# A nanobody against CutA

The target is the divalent-cation tolerance protein CutA from Actinomycetes.

Target sequence: MCDDVQPTAAEFVTVQTTVEDEPQAERLAAALLDAGLGACVQVSAVRSFYRWKGEVHDDPEQLLTVKTTAAAVPGIKELLTRDHPYEEPELIVQPILDGSPGYLGWVRENTIAPA

Starting nanobody, numbered sequentially along the chain: QVQLVESGGGPVEAGGSLRLSCAASGRISSSINLAWFRQAPGKEREFLSVLRWRKNVPSIADSVKGRFTMSRDPAKITVYLQMNGLKPEDTAVYYCAAVENPYRRSNYKPSDFDDWGQGTQVTVSS

A model of the two together, with the target as the first chain:
Amino acid sequence: MCDDVQPTAAEFVTVQTTVEDEPQAERLAAALLDAGLGACVQVSAVRSFYRWKGEVHDDPEQLLTVKTTAAAVPGIKELLTRDHPYEEPELIVQPILDGSPGYLGWVRENTIAPA
Amino acid sequence: QVQLVESGGGPVEAGGSLRLSCAASGRISSSINLAWFRQAPGKEREFLSVLRWRKNVPSIADSVKGRFTMSRDPAKITVYLQMNGLKPEDTAVYYCAAVENPYRRSNYKPSDFDDWGQGTQVTVSS
Repeated sequence: MCDDVQPTAAEFVTVQTTVEDEPQAERLAAALLDAGLGACVQVSAVRSFYRWKGEVHDDPEQLLTVKTTAAAVPGIKELLTRDHPYEEPELIVQPILDGSPGYLGWVRENTIAPA
Repeated sequence: QVQLVESGGGPVEAGGSLRLSCAASGRISSSINLAWFRQAPGKEREFLSVLRWRKNVPSIADSVKGRFTMSRDPAKITVYLQMNGLKPEDTAVYYCAAVENPYRRSNYKPSDFDDWGQGTQVTVSS
């Protein structure tokens, strides 16, 4: 049996994705909350610099940061595949290494548990 | 290559309405973005709207929001530009454009698009 190369899987994570504008961010945040897939969705204005077709672009976007559990990630991936306005959106999962017990407890209470 | 054919242009009185169509054919992926631009005499091409085909997500330029809407016919690869409350300053050649961009970072400049139709003339009389 192969050993798990990750010594401890994080119970809590953030999930990041970007959309074009505030209305898209609001709709996606509402969908995530309604599905119980995160306790909080923070929306930030960002500027995205990236290369595409040989040119550098500078675009305003809205960054969503979902405070959630690792158990919710498969559902978030499914929701984003279905509802995200982009075909190949940013979807990055980052572990929460530590946090206040009260806040993390609140995240657990407000995120749907897997069956 | 994607081939684009615009139709529905012509003369119209100020305050009137017109619906443009753009039929797309050729090698088309589900990640295609279809856009409307216009070019008035002596002006640069102006972005009007873009639709992400698979997700059916339209974006409309602020300058025409409330008067112009973009939609599609899901039965075939055709997009429409419904233009209401037309003004003489809307007189232009209207172009359909296409690009494959699954990432949807921003496609608002003419140089972002790979394929273009021949254009259809819209003339708004006072």

All structures and binding effects described here are computed predictions, and none has been measured in a laboratory.

## The target's K53 and its loop glutamates

Under D114W, predicted affinity for the target goes down. In the starting nanobody, D114 in CDR3 forms a salt bridge with the target's K53. Tryptophan removes the charge and adds bulk, which plausibly costs that pairing, though the design has no reliable pose to confirm it. The starting sequence remains the template, the best design so far and the base for the next substitution.

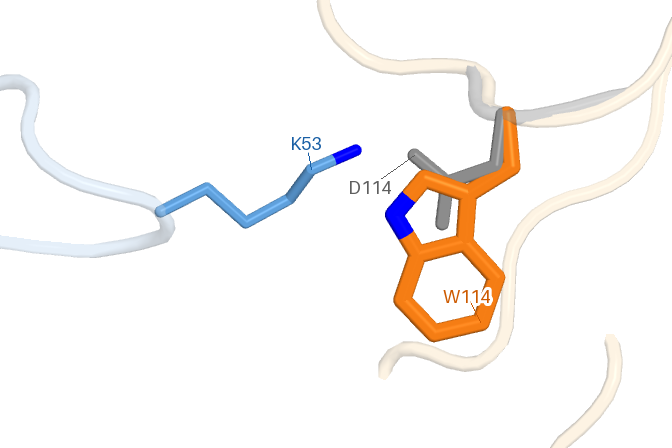
D114W beside the target's K53, with the variant laid onto the earlier pose, the old side chain gray, the new one orange and target residues blue. These views use one predicted model apiece and draw its polar contacts as dashes; some don't hold up in repeat predictions, and the text doesn't count them.

In this binder, S31R with Y108R boosts predicted binding. S31 in CDR1 only grazes the target's E87, whereas R31 lies against E87 and E88 and forms a salt bridge with E88. In CDR3, Y108's hydrogen bond to the target's E20 becomes a salt bridge from R108. Nearby, the binder's S106 gains a hydrogen bond to E20, and its N107 meets the target's W52. Both arginines complement acidic loops, a likely source of the gain, but their shares cannot be separated. This design becomes the template.

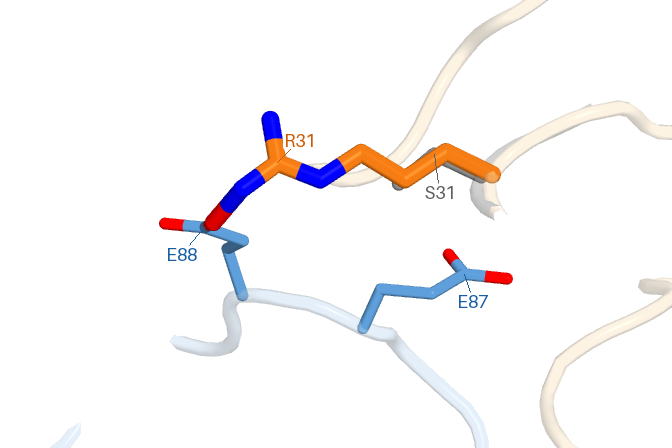
S31R with the target's E87 and E88.

Binding affinity following R54S and N101D is predicted to be far lower. In the template, R54 in CDR2 rests against the target's E87, and N101 in CDR3 against its W52. The design yields no dependable pose. Removing a positive charge and adding a negative one probably suits this acidic surface poorly, although either substitution could be responsible. Neither is kept.

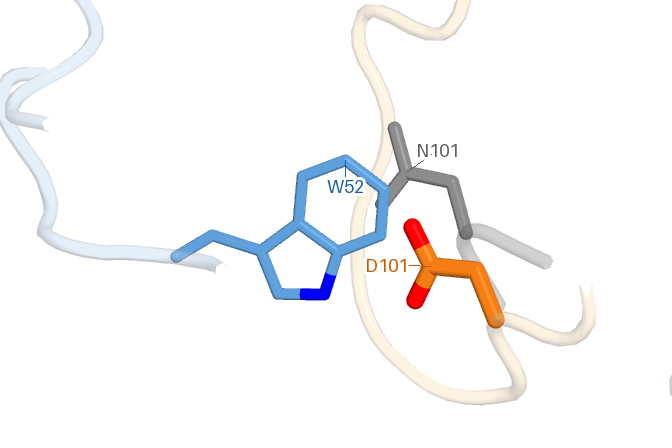
N101D with the target's W52.

## The central CDR3 residues and their flanks

My read on R104P with R105P is a probable loss in predicted affinity. In the template, R104 packs against the target's Y50 and forms a salt bridge with E61, while R105 contacts E20 and P60 and makes a backbone hydrogen bond to Y86. The prolines find other partners on the target, Y86 and P89 for P104, and Y50 and W52 for P105. The binder's R31 and R54 gain salt bridges to the target's E87, but its R52 loses one and its P102 loses a backbone bond there. Proline has neither a charge nor a backbone NH, and the new packing apparently fails to compensate. The template stays.

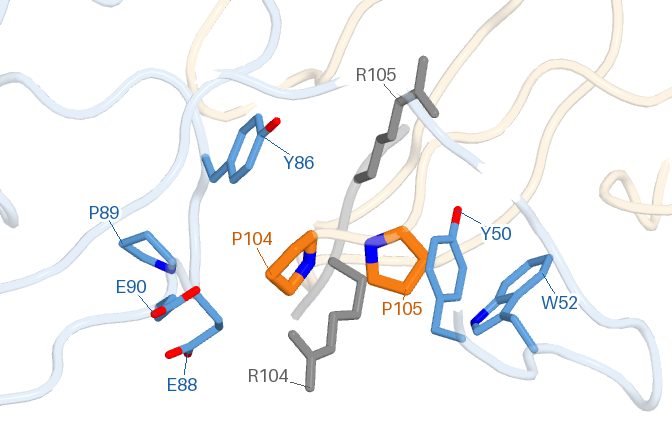
R104P and R105P with the target's Y50, W52, Y86 and P89, the old binder laid onto the new pose.

Applied to this binder, K55R with N107Y is predicted to be highly detrimental to binding. K55 in CDR2 hydrogen-bonds to the backbone of the target's T81 and H84 and lies along H84, P85 and Y86. The binder's N107 sits against the target's W52. Arginine keeps the charge, but its broad, flat tip may not fit where lysine's compact amine does. With tyrosine added too and no credible pose, that remains a guess, and both are dropped.

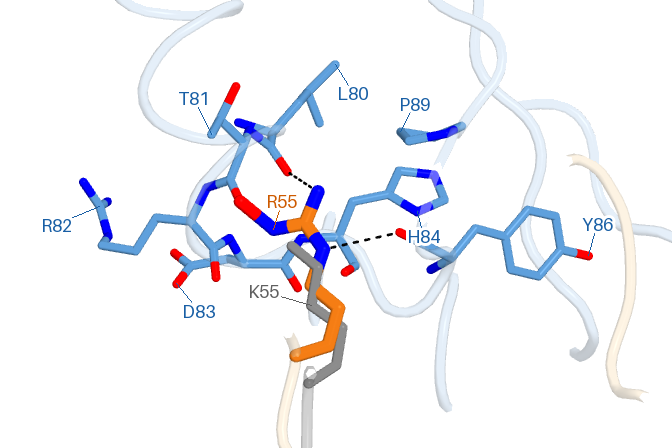
K55R with the target's residues L80 to H84, Y86 and P89.

Comparing R104Y plus S106H with the template, the predicted binding advantage goes to the template by a wide margin. Tyrosine cannot reproduce R104's salt bridge to the target's E61. Histidine replaces a small serine that hydrogen-bonds to the target's E20 through both backbone and side chain. Lost charge or crowding could explain the result, but the model cannot place this design with confidence.

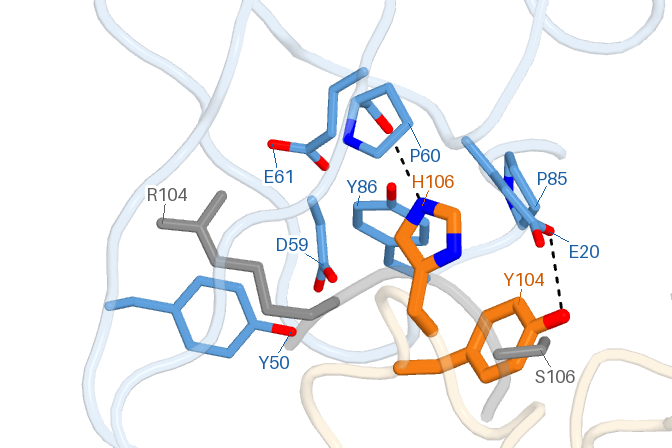
R104Y and S106H with target residues including E20, Y50 and E61.

Under R31W and D114S, predicted affinity drops steeply. The template's R31 pairs with the target's E88, and its D114 with the target's K53. Neither replacement is charged, and no trustworthy pose emerges. Both substitutions tried at 114 are consistent with a need for an acid there, though R31W may contribute here. The template is unchanged.

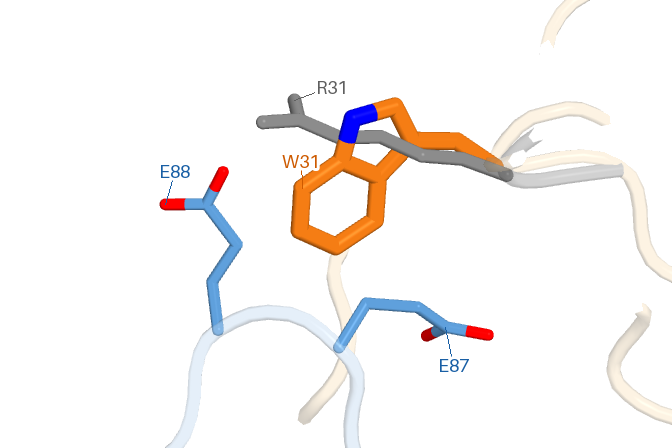
R31W with the target's E87 and E88, the variant laid onto the earlier pose.

## Around the target's W52 and E87

In this binder, N107R strengthens predicted binding. N107 in CDR3 simply rests on the target's W52. Arginine keeps that contact, adds a hydrogen bond to the target's Y50 and forms a salt bridge with its D59. The binder's R105 also gains contact with D59, while its P102 stops packing against the target's E87. A long cationic side chain seems well matched to aromatic rings beside an acid, and here the gain belongs to a single substitution. It joins the template.

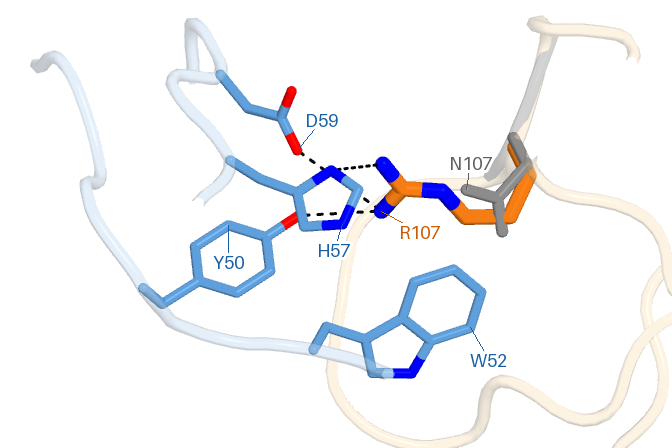
N107R with the target's Y50, W52, H57 and D59.

Binding affinity following R31K comes out essentially unchanged in the prediction. In the current template, R31 only brushes the target's E87 and E88. Lysine packs against E87 and forms a salt bridge with E88, and the binder's R105 gains one with the target's E20. These added contacts bring no clear benefit, suggesting that either positive residue serves at 31. The template keeps arginine.

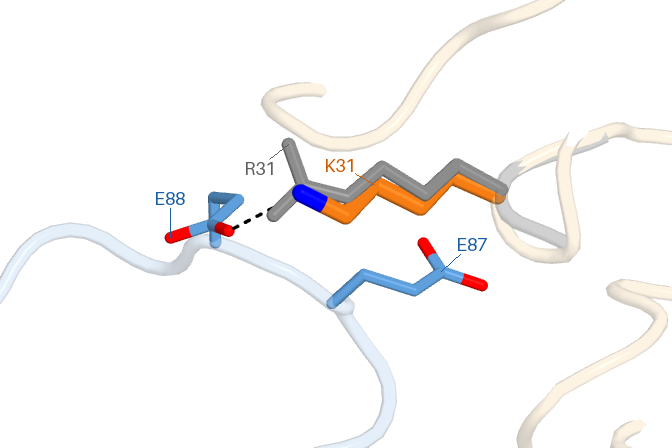
R31K with the target's E87 and E88.

For V99T with E100S, my read of the prediction is a large loss in affinity. In CDR3, V99 packs against the target's W52, which E100 scarcely reaches. Threonine puts a hydroxyl in place of a methyl, perhaps spoiling a nonpolar contact, and E100 might help shape the loop. No reliable pose is available to distinguish these ideas, and neither substitution carries forward.

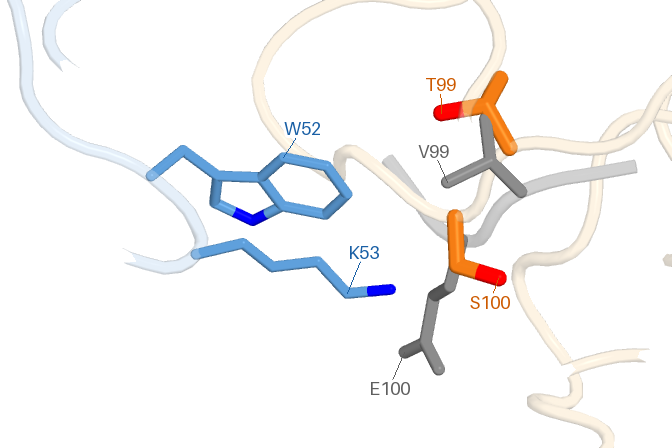
V99T and E100S with the target's W52 and K53.

## The target's E20 and the neighboring strands

Applied to this binder, P58T with S59T is predicted to benefit binding. Position 58 in CDR2 makes no lasting target contact as either proline or threonine. The binder's S59 hardly meets the target's E20, but T59 hydrogen-bonds to it. Threonine's branching may orient the hydroxyl better, or removing proline may let the backbone adjust. The two effects are not separated, and both substitutions enter the template.

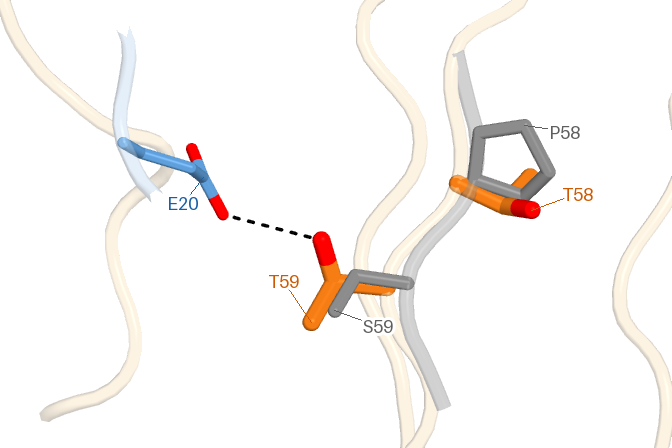
P58T and S59T with the target's E20.

Between S106R plus R107N and the template, predicted binding strongly favors the template. R106 contacts the target's D59 and P60 but gives up serine's hydrogen bonds to E20. N107 only skims the target's W52, without arginine's bonds to Y50 and D59. The binder's R104 gains contacts with the target's W52 and H57, while its R52 loses those with P85 and Y86. The net charge is the same, so where the arginine sits appears to matter.

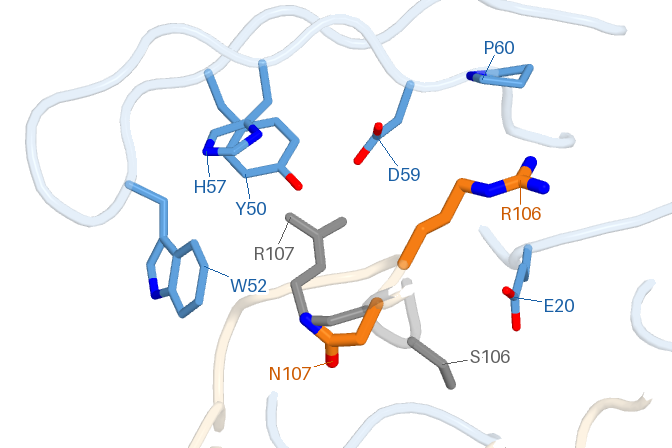
S106R and R107N with the target's E20, Y50, W52, H57, D59 and P60.

Under Y103G and D112Y, modelled affinity falls sharply. In CDR3, Y103 packs against the target's E88, whereas glycine makes only faint contact with W52 and E87. D112 touches the target's W52 and makes a backbone hydrogen bond to K53. Y112 lies against W52 and H57 but lacks that bond. Although the binder's arginines gain contacts around the target's E87 and E88, its T59 loses E20 and its K55 loses packing against H84 and E87. A looser loop or a bulkier residue may shift the fit. Both substitutions are discarded.

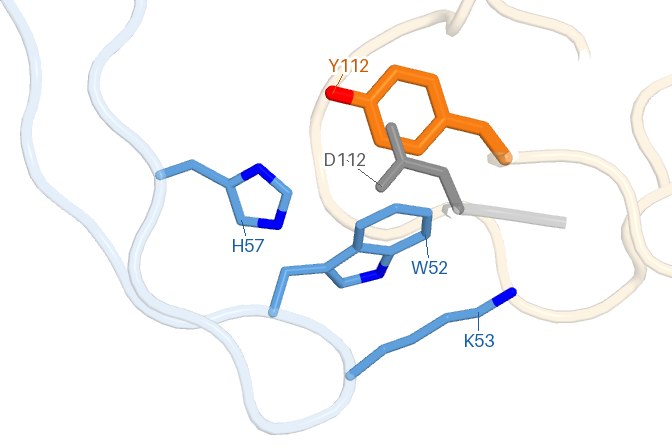
D112Y with the target's W52, K53 and H57.

## The CDR2 and CDR3 contact surfaces

In this binder, R52I with K55I greatly reduces predicted binding. The binder's R52 hydrogen-bonds to the backbone of the target's P85, packs against Y86 and forms a salt bridge with E87. Its K55 bonds to the backbone of the target's T81 and H84. Isoleucine side chains can supply none of these polar interactions, which probably explains why no convincing pose is found. The template stands.

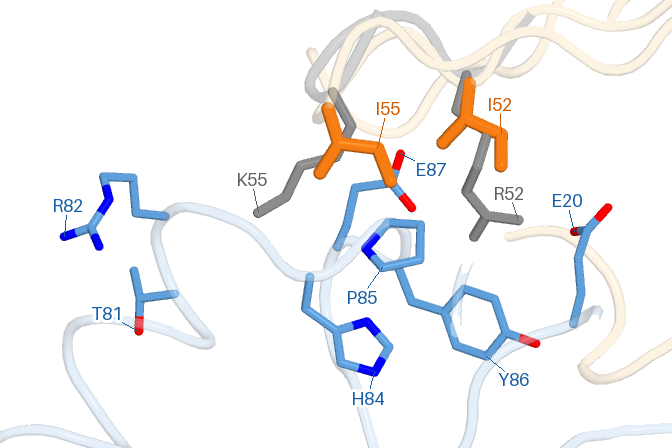
R52I and K55I with target residues including T81 and H84 to E87, the variant laid onto the earlier pose.

Binding affinity following R105Q is computed to be much lower. R105 in CDR3 spans the target's E20, D59 and P60 and hydrogen-bonds to the P60 backbone. Glutamine retains only the E20 contact, and new packing of the binder's N101 against the target's W52 does not make up for it. Arginine's reach and charge both seem useful between these acids, so it stays.

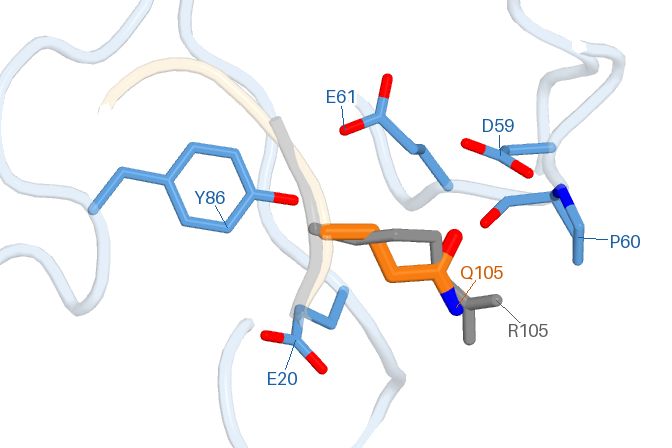
R105Q with the target's E20, D59, P60, E61 and Y86.

My read on F113H is probably a large loss in predicted affinity. F113 in CDR3 makes only slight contact with the target's K53, and the design has no well-defined pose. The contacts do not explain the loss. Phenylalanine may support the loop from within, and the template retains it.

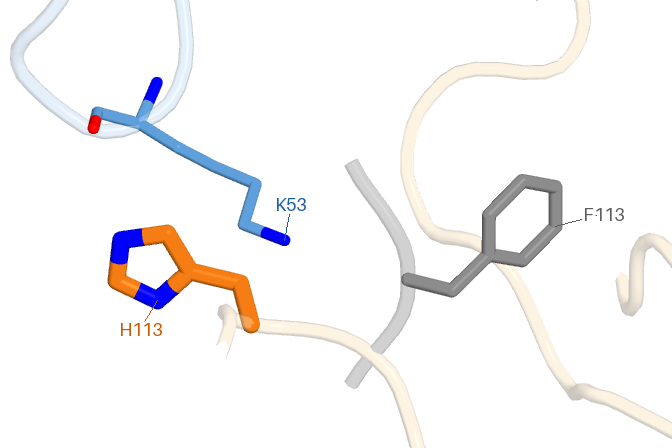
F113H with the target's K53, the variant laid onto the earlier pose.

## The whole interface

The best design overall carries S31R, P58T, S59T, N107R and Y108R. It is predicted to bind far better than the starting nanobody, with a confidently modelled interface.

Final sequence: QVQLVESGGGPVEAGGSLRLSCAASGRISSRINLAWFRQAPGKEREFLSVLRWRKNVTTIADSVKGRFTMSRDPAKITVYLQMNGLKPEDTAVYYCAAVENPYRRSRRKPSDFDDWGQGTQVTVSS

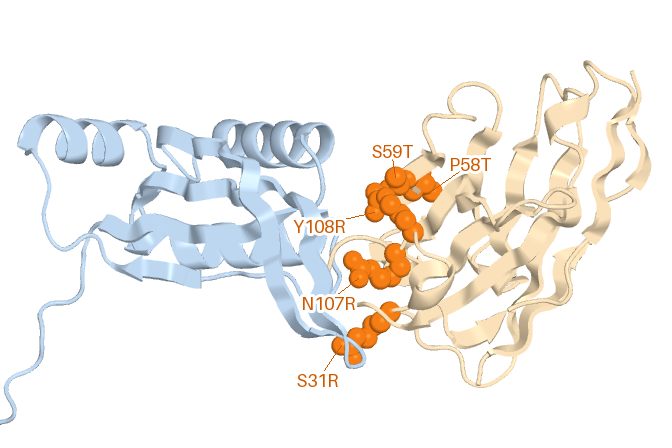
The final complex, with the target pale blue, the binder pale orange and side chains that differ from the start shown as orange spheres.

The predictions favor positive side chains placed precisely against the target's acids. In CDR3, they favor R104 toward the target's E61, R105 across E20, D59 and P60, and R107 against Y50, W52 and D59. The evidence is most direct for 105 and 107, each changed alone. The target's E20 takes hydroxyls from the binder's T59 and S106 and a charge from its R108.

Along the target's T81 to E88 stretch, the favored binder residues are the donors R52 and K55, with R54, V57, P102 and Y103 packing alongside, and arginine or lysine at 31. Near the target's W52 and K53, the models favor nonpolar V99, compact D112, phenylalanine at 113 and an acid at 114.

The predictions argue against replacing the binder's salt-bridging residues with neutral ones, putting prolines at 104 and 105, enlarging S106, or assuming that a residue with little target contact is free to change. Much of this evidence comes from paired substitutions, so it supports the overall pattern more firmly than each individual position.